# Substitutions in a minibinder against an HNH endonuclease

The binder covers a patch of strands and loops on an HNH endonuclease, a surface rich in lysine and arginine with aromatic side chains among them. The binder itself is a 94-residue minibinder. All structures and outcomes here are computed predictions, and none has been tested experimentally.

Target sequence: MEFRSIDGYEGIYEVCSDGTIWTCHGKTTYSNYHGKIKKRVWKRRQIKPQIQKRVRSKHSDKRVKLWKDKRMKTHLVSRLVATAFIPNPENKGFVNHKNGNPLDNSVENLEWTTRSENQLHALKTGLMSASKKVKLKSLANGNEYQFCSLAEASRFLGKNHGFLSRKLKDGKNIKGYEITLV

Starting binder: MKLLYFENSEELIEYLEENGIKNPKEKLKEGLENASGFYVFEFDEPVSDDFDEEEFAEEYSDLFDVDDDEEVVFVPLEDEDGDIVYQVFAIRPQ

Modelled complex:
Amino acid sequence: MEFRSIDGYEGIYEVCSDGTIWTCHGKTTYSNYHGKIKKRVWKRRQIKPQIQKRVRSKHSDKRVKLWKDKRMKTHLVSRLVATAFIPNPENKGFVNHKNGNPLDNSVENLEWTTRSENQLHALKTGLMSASKKVKLKSLANGNEYQFCSLAEASRFLGKNHGFLSRKLKDGKNIKGYEITLV
Amino acid sequence: MKLLYFENSEELIEYLEENGIKNPKEKLKEGLENASGFYVFEFDEPVSDDFDEEEFAEEYSDLFDVDDDEEVVFVPLEDEDGDIVYQVFAIRPQ
């Protein structure tokens, strides 16, 4: 677990490698009361993230509201983590969640991508997480059976819903059948 | 305390002038540029000497439903005695 300063918020906020945002140690504010400057040193605390609530946004991502110089701006947690921890020598414009979970902003789950790479990954992740047409071809008689999902095909074989997904992930054959993803 | 909302700077300035703030247009100058709306906290009595404008702003951050391309700027307003009697939050484009 590592902490780094957030660019533009040095001494105010920092980001953890686990995807959390915190006030810095020694965060200090000054106020003017009747011409006297009063200093306040803040206790370190985590900034509560917001999960997207807007009807027009398709994203269910984490955002934080950060104050500096009397101004509040909204930041994507994924971008704060990636900017702080992941080198971007090619200056790529997008941050991708490797496991497809936009609420997991640990540094290990993030990478810088181009627009086209991000679109390709989203499609692949959607194909893995969404229903896929599956064909089972019997090796004994050549009959073909088609299903809307791996889970449905697994149940056809009398197995739990994750059976075929695990077999394909492990590269293992299915006794008596040839599997094709359509 | 009361929470007020104004859709434009003209209504806000008129309210503040009627309620004893001198020269509110000048005092709000940073907050008025391109603002689309205002949340205003009106305090029943002047705030104490341990009031911190930034702490107050952070505490109420979740109140502001703003777009990703917007920002919120706060401006504390003092009465003639130098006591804070309003905290204004202006919503404006980044």

Every substitution is in the binder. Each mutant is made from, and compared with, the parent, meaning the best design up to that point.

## D52N and F89W

What happens when D52N in a loop is paired with F89W in strand 4?

The mutant ranks far worse. In the parent, D52 rests against target R40 and F89 against target W67. Lost charge or crowding by the larger ring could be responsible, but the mutant cannot be placed reliably.

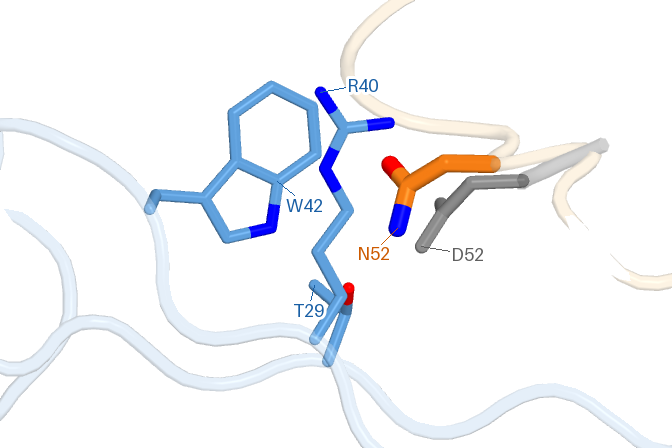
D52N is overlaid on the parent's pose, with the old side chain gray, the new one orange, and target T29, R40 and W42 blue. In every panel, a dashed line is a polar contact in that particular model; some don't hold up in repeat predictions, and the text doesn't count them.

## D52Q, E54V and D62Q

How does the binder fare with D52Q plus E54V and D62Q in helix 3?

It underperforms in silico. Besides D52 beside target R40, the parent has E54 salt-bridged to target K27 and D62 hydrogen-bonded to target Q50. The new contacts are uncertain, though removing three acids probably suits this basic surface poorly.

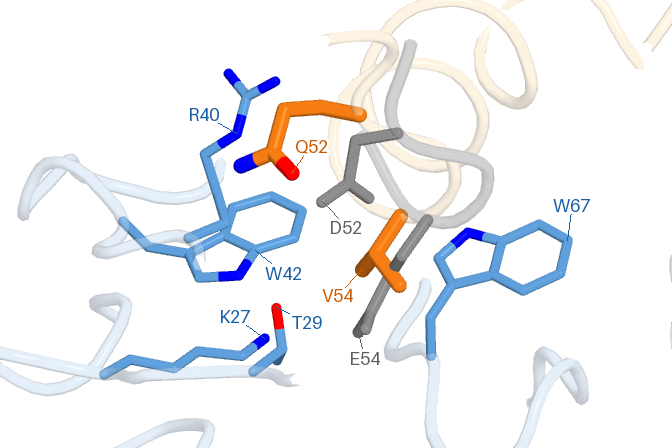
E54V and D52Q appear with target K27, R40, W42 and W67.

## E53K, E55R and R92E

What comes of reversing charges with E53K and E55R in helix 3 and R92E in strand 4?

The modelled interaction gets much weaker, with no dependable pose. In the parent, E53 has no steady partner, E55 pairs with target R40, and R92 lies near target R71. Any repulsion relieved by R92E may be outweighed by the new positive charges on helix 3.

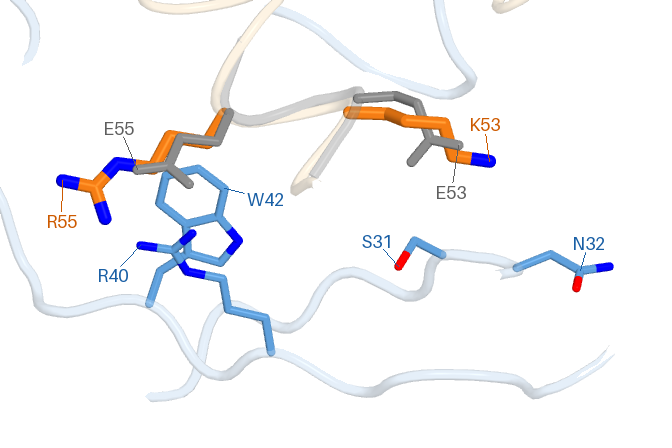
E55R and E53K are overlaid on the parent's pose near target R40 and W42.

## F74M

What does F74M do in strand 3?

It ranks better and is carried forward. Like phenylalanine, methionine lies against target W67 and K70 and keeps a backbone hydrogen bond to the latter. Binder V73 gains contact with target R71, so the flexible side chain may let the strand settle more closely.

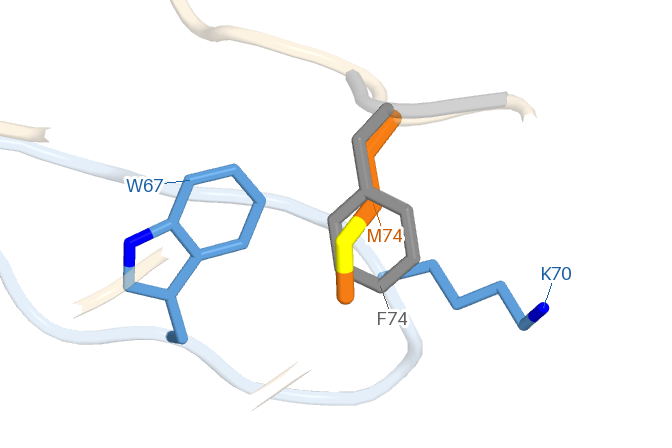
F74M is shown with target W67 and K70, the old binder overlaid on the new pose.

## V47W and V66I

How do two larger loop residues, V47W and V66I, compare with the parent?

They are predicted to destabilize the complex greatly. V47 only grazes target Y33, while V66 sits against target M72. The added bulk may not fit, but without a reliable pose the cause stays open.

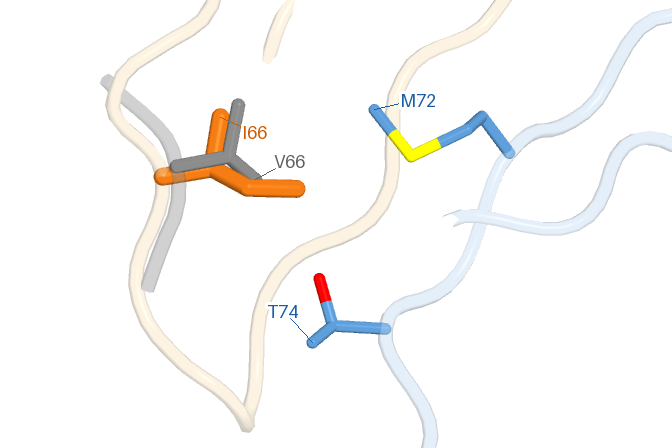
V66I is shown beside target M72 and T74.

## D49E

Does the one-carbon extension in D49E matter?

Yes, the mutant ranks far worse. Loop residue D49 touches target Y33 and holds target K38 through a salt bridge and a backbone hydrogen bond. Glutamate keeps the charge, which suggests a geometric problem in this parent, although its own contacts are unresolved.

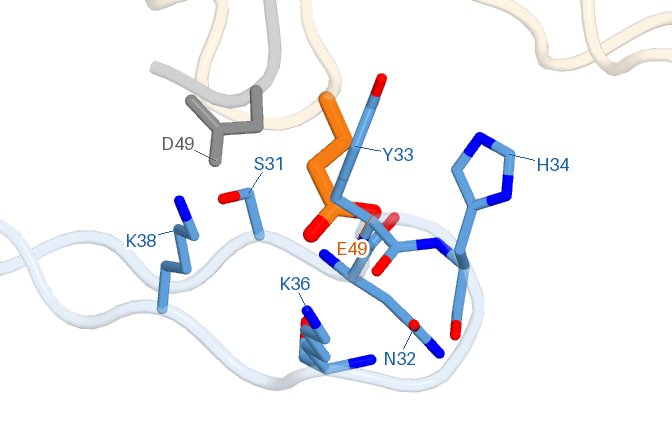
D49E is overlaid on the parent's pose near target Y33 and K38.

## E30K, D49T and D65P

What follows from E30K in helix 2 with the loop substitutions D49T and D65P?

The design underperforms badly in silico and has no trustworthy placement. E30 and D49 form the parent's salt bridges to target R71 and K38, while D65 has no steady partner. Losing those charges is a plausible cause, and proline may also strain its loop.

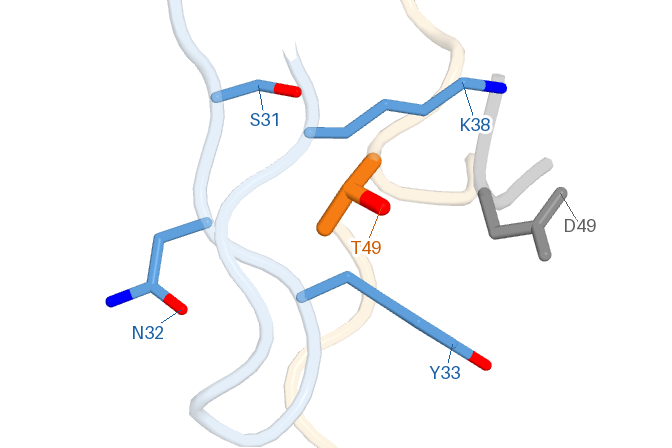
D49T appears with target S31, N32, Y33 and K38.

## D49N and E55S

Where do the neutral, polar replacements D49N and E55S leave the binder?

Its modelled interaction gets weaker. N49 just brushes target Y33 and S55 still meets target W42, but the salt bridges to target K38 and R40 are gone. A new contact between binder D52 and target W42 apparently does not compensate.

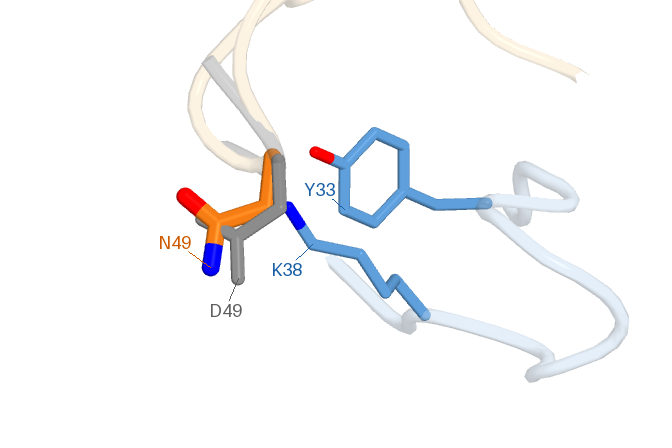
D49N is shown with target Y33 and K38.

## D83N

What is the effect of D83N alone?

The mutant ranks worse. This loop position loses its hydrogen bond to target H34, perhaps because an amide is a poorer acceptor than a carboxylate. Elsewhere, binder D49 loses its backbone hydrogen bond to target K38, and binder E58 its salt bridge to target K27.

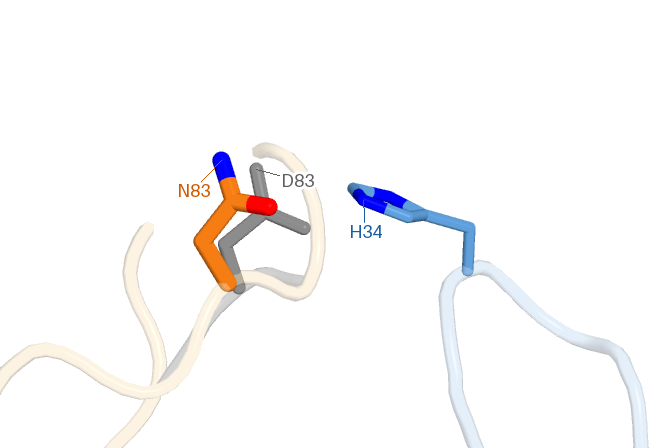
D83N is shown by target H34, the old binder overlaid on the new pose.

## E55K and D65Q

How does the complex respond to E55K with D65Q?

Strong destabilization is predicted. K55 still touches target W42 but cannot pair with target R40, and binder F64 loses a backbone hydrogen bond to target K65. Binder position 65 has no steady contact either way, making the charge reversal the likelier cause, though it is not isolated.

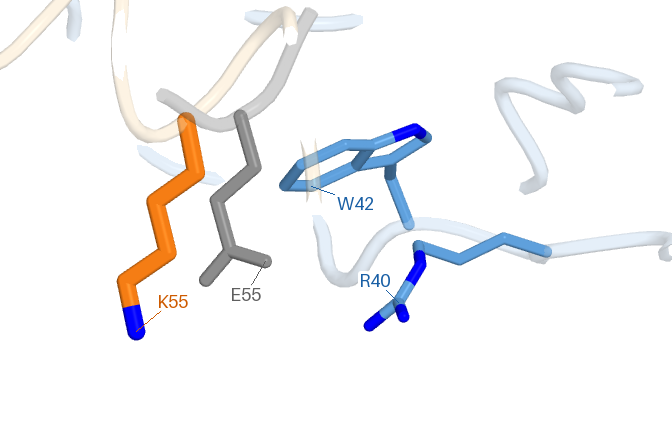
E55K appears with target R40 and W42.

## S36T and D49E

What if D49E comes with S36T in strand 2?

This pair ranks far worse. S36 has no regular contact in the parent, whereas D49 engages target Y33 and K38. The mutant's pose is uncertain, as with D49E alone, so threonine seems to offer no remedy.

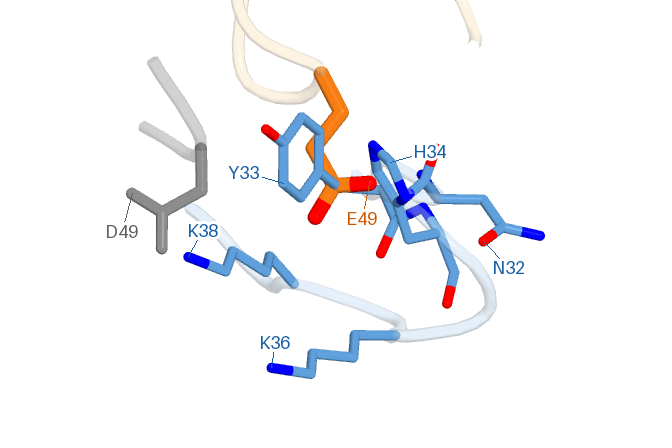
D49E is laid over the parent's pose beside target Y33, H34 and K38.

## S48W, D49G and Q94M

How do the loop substitutions S48W, D49G and Q94M perform together?

They underperform in silico. Neither W48 nor G49 keeps a steady contact, giving up their hold on target Y33 and K38, and binder D83 loses its hydrogen bond to target H34. M94 meets target K73 as glutamine does, which points toward positions 48 and 49.

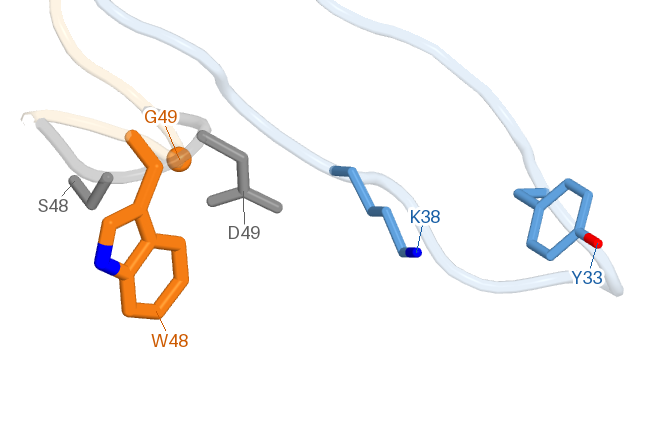
D49G and S48W are shown with target Y33 and K38.

## S36W, A57I and G82T

What results from adding bulk through S36W, A57I and G82T?

The modelled interaction becomes far weaker. W36 reaches target N160, and I57 in helix 3 stays against target W67, but binder M74 loses contact with that ring, possibly through crowding. Binder loop positions 82 and 83 lose their hydrogen bonds to target H34, and binder E30 its salt bridge to target R71.

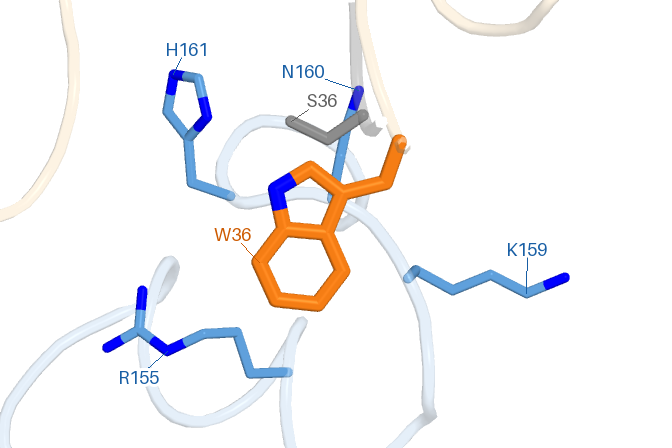
S36W appears among target R155, K159, N160 and H161.

## S48D, D49E and I84L

How does D49E fare alongside the loop substitutions S48D and I84L?

The mutant outperforms the parent in silico, and all three are carried forward. E49 keeps the contact with target Y33 and the salt bridge to target K38, though not the backbone hydrogen bond. D48 only skims target Y33 and L84 has no steady partner, like the residues they replace. Binder D81 gains a backbone hydrogen bond to target H34, and binder D52 meets target W42. Since D49E alone ranks far worse, its companions may adjust the loops to accommodate it.

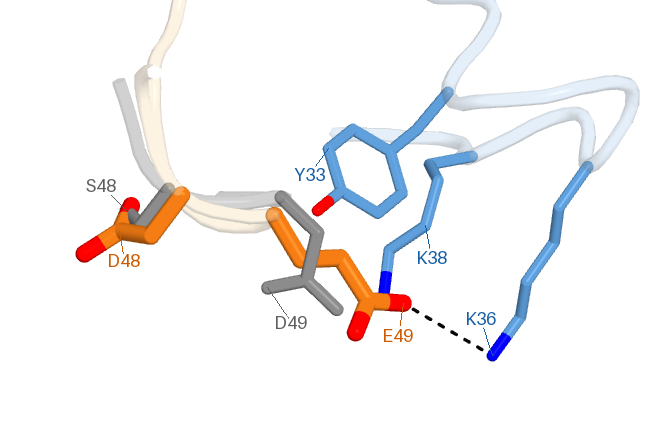
D49E and S48D are shown with target Y33, K36 and K38.

## D68G

What does trimming a loop side chain with D68G do?

It is predicted to destabilize the complex severely, leaving no credible pose. D68 forms a salt bridge with target R63. Glycine removes that charge and may also loosen the loop.

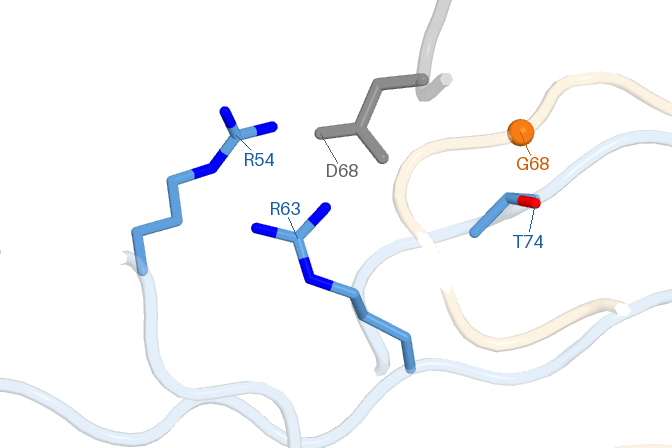
D68G is overlaid on the parent's pose near target R54, R63 and T74.

## D48S and S61Q

What happens when the reversion D48S accompanies S61Q in helix 3?

The modelled interaction gets stronger, and both are kept. Q61 retains serine's hydrogen bonds with target K65 and W67, and its longer side chain also lies against that lysine. Binder D62 gains a salt bridge to target K65, and binder E54 and E71 reach target W67 and K73 respectively, while binder E55 leaves target W42. Position 48 still only grazes target Y33, so S61Q is the likelier contributor, though it is not tested alone.

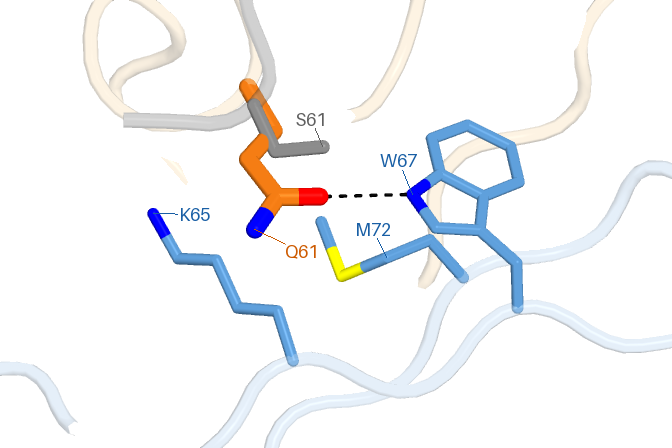
S61Q appears with target K65, W67 and M72.

## D52M and V72I

How does the design rank with D52M plus V72I in strand 3?

It ranks far worse, and the pose shifts. M52 trades the salt bridge to target R40 for contacts with target Y33 and K70. I72 keeps its backbone pairing with target M72 but loses target W67. Binder E53 and E54 lose salt bridges to target K70 and K27, and a new one from binder D50 to target R40 seems insufficient.

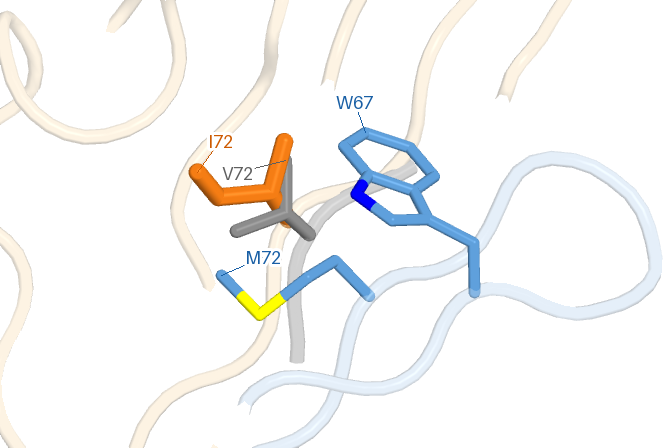
V72I is shown beside target W67 and M72.

## The final design and what the target favors

The best design carries D49E, S61Q, F74M and I84L. It ranks far better than the start, and its interface is predicted with confidence.

Final binder: MKLLYFENSEELIEYLEENGIKNPKEKLKEGLENASGFYVFEFDEPVSEDFDEEEFAEEYQDLFDVDDDEEVVMVPLEDEDGDLVYQVFAIRPQ

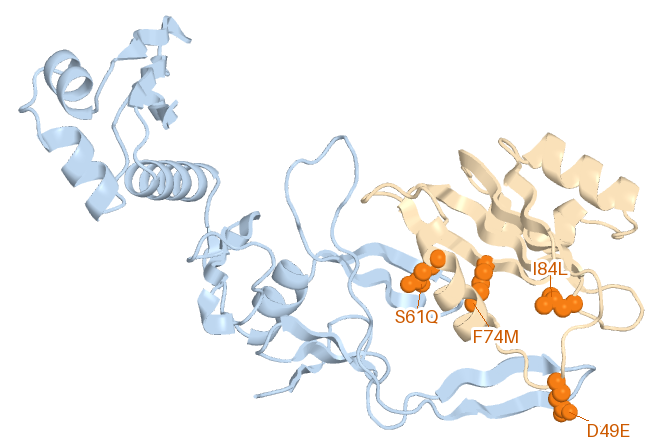
The whole complex shows the target in pale blue and the binder in pale orange, with side chains that differ from the start as orange spheres.

The predictions favor an acidic binder face. Binder D52 and E55 pair with target R40, while binder E53, E54, E58 and D62 pair with target K70, K27, R45 and K65 respectively. Single substitutions support keeping aspartate at binder positions 68 and 83, opposite target R63 and H34. Binder position 49 does best with an acid, but the preferred length depends on other substitutions, and in the final model E49 retains only its contact with target Y33.

The predictions also favor a close fit around target W67, supplied by the binder's small A57, hydrophobic V72, M74 and F89, and hydrogen-bonding Q61. Next to that ring, binder strand 3 pairs its backbone with target K70 and M72, and methionine is preferred to phenylalanine at binder position 74.

The changes to avoid, by these predictions, are neutralizing or reversing interface acids and disturbing the loop that meets target H34. Larger side chains at binder positions 57, 72 and 89 also warrant caution, although each appears only alongside other substitutions.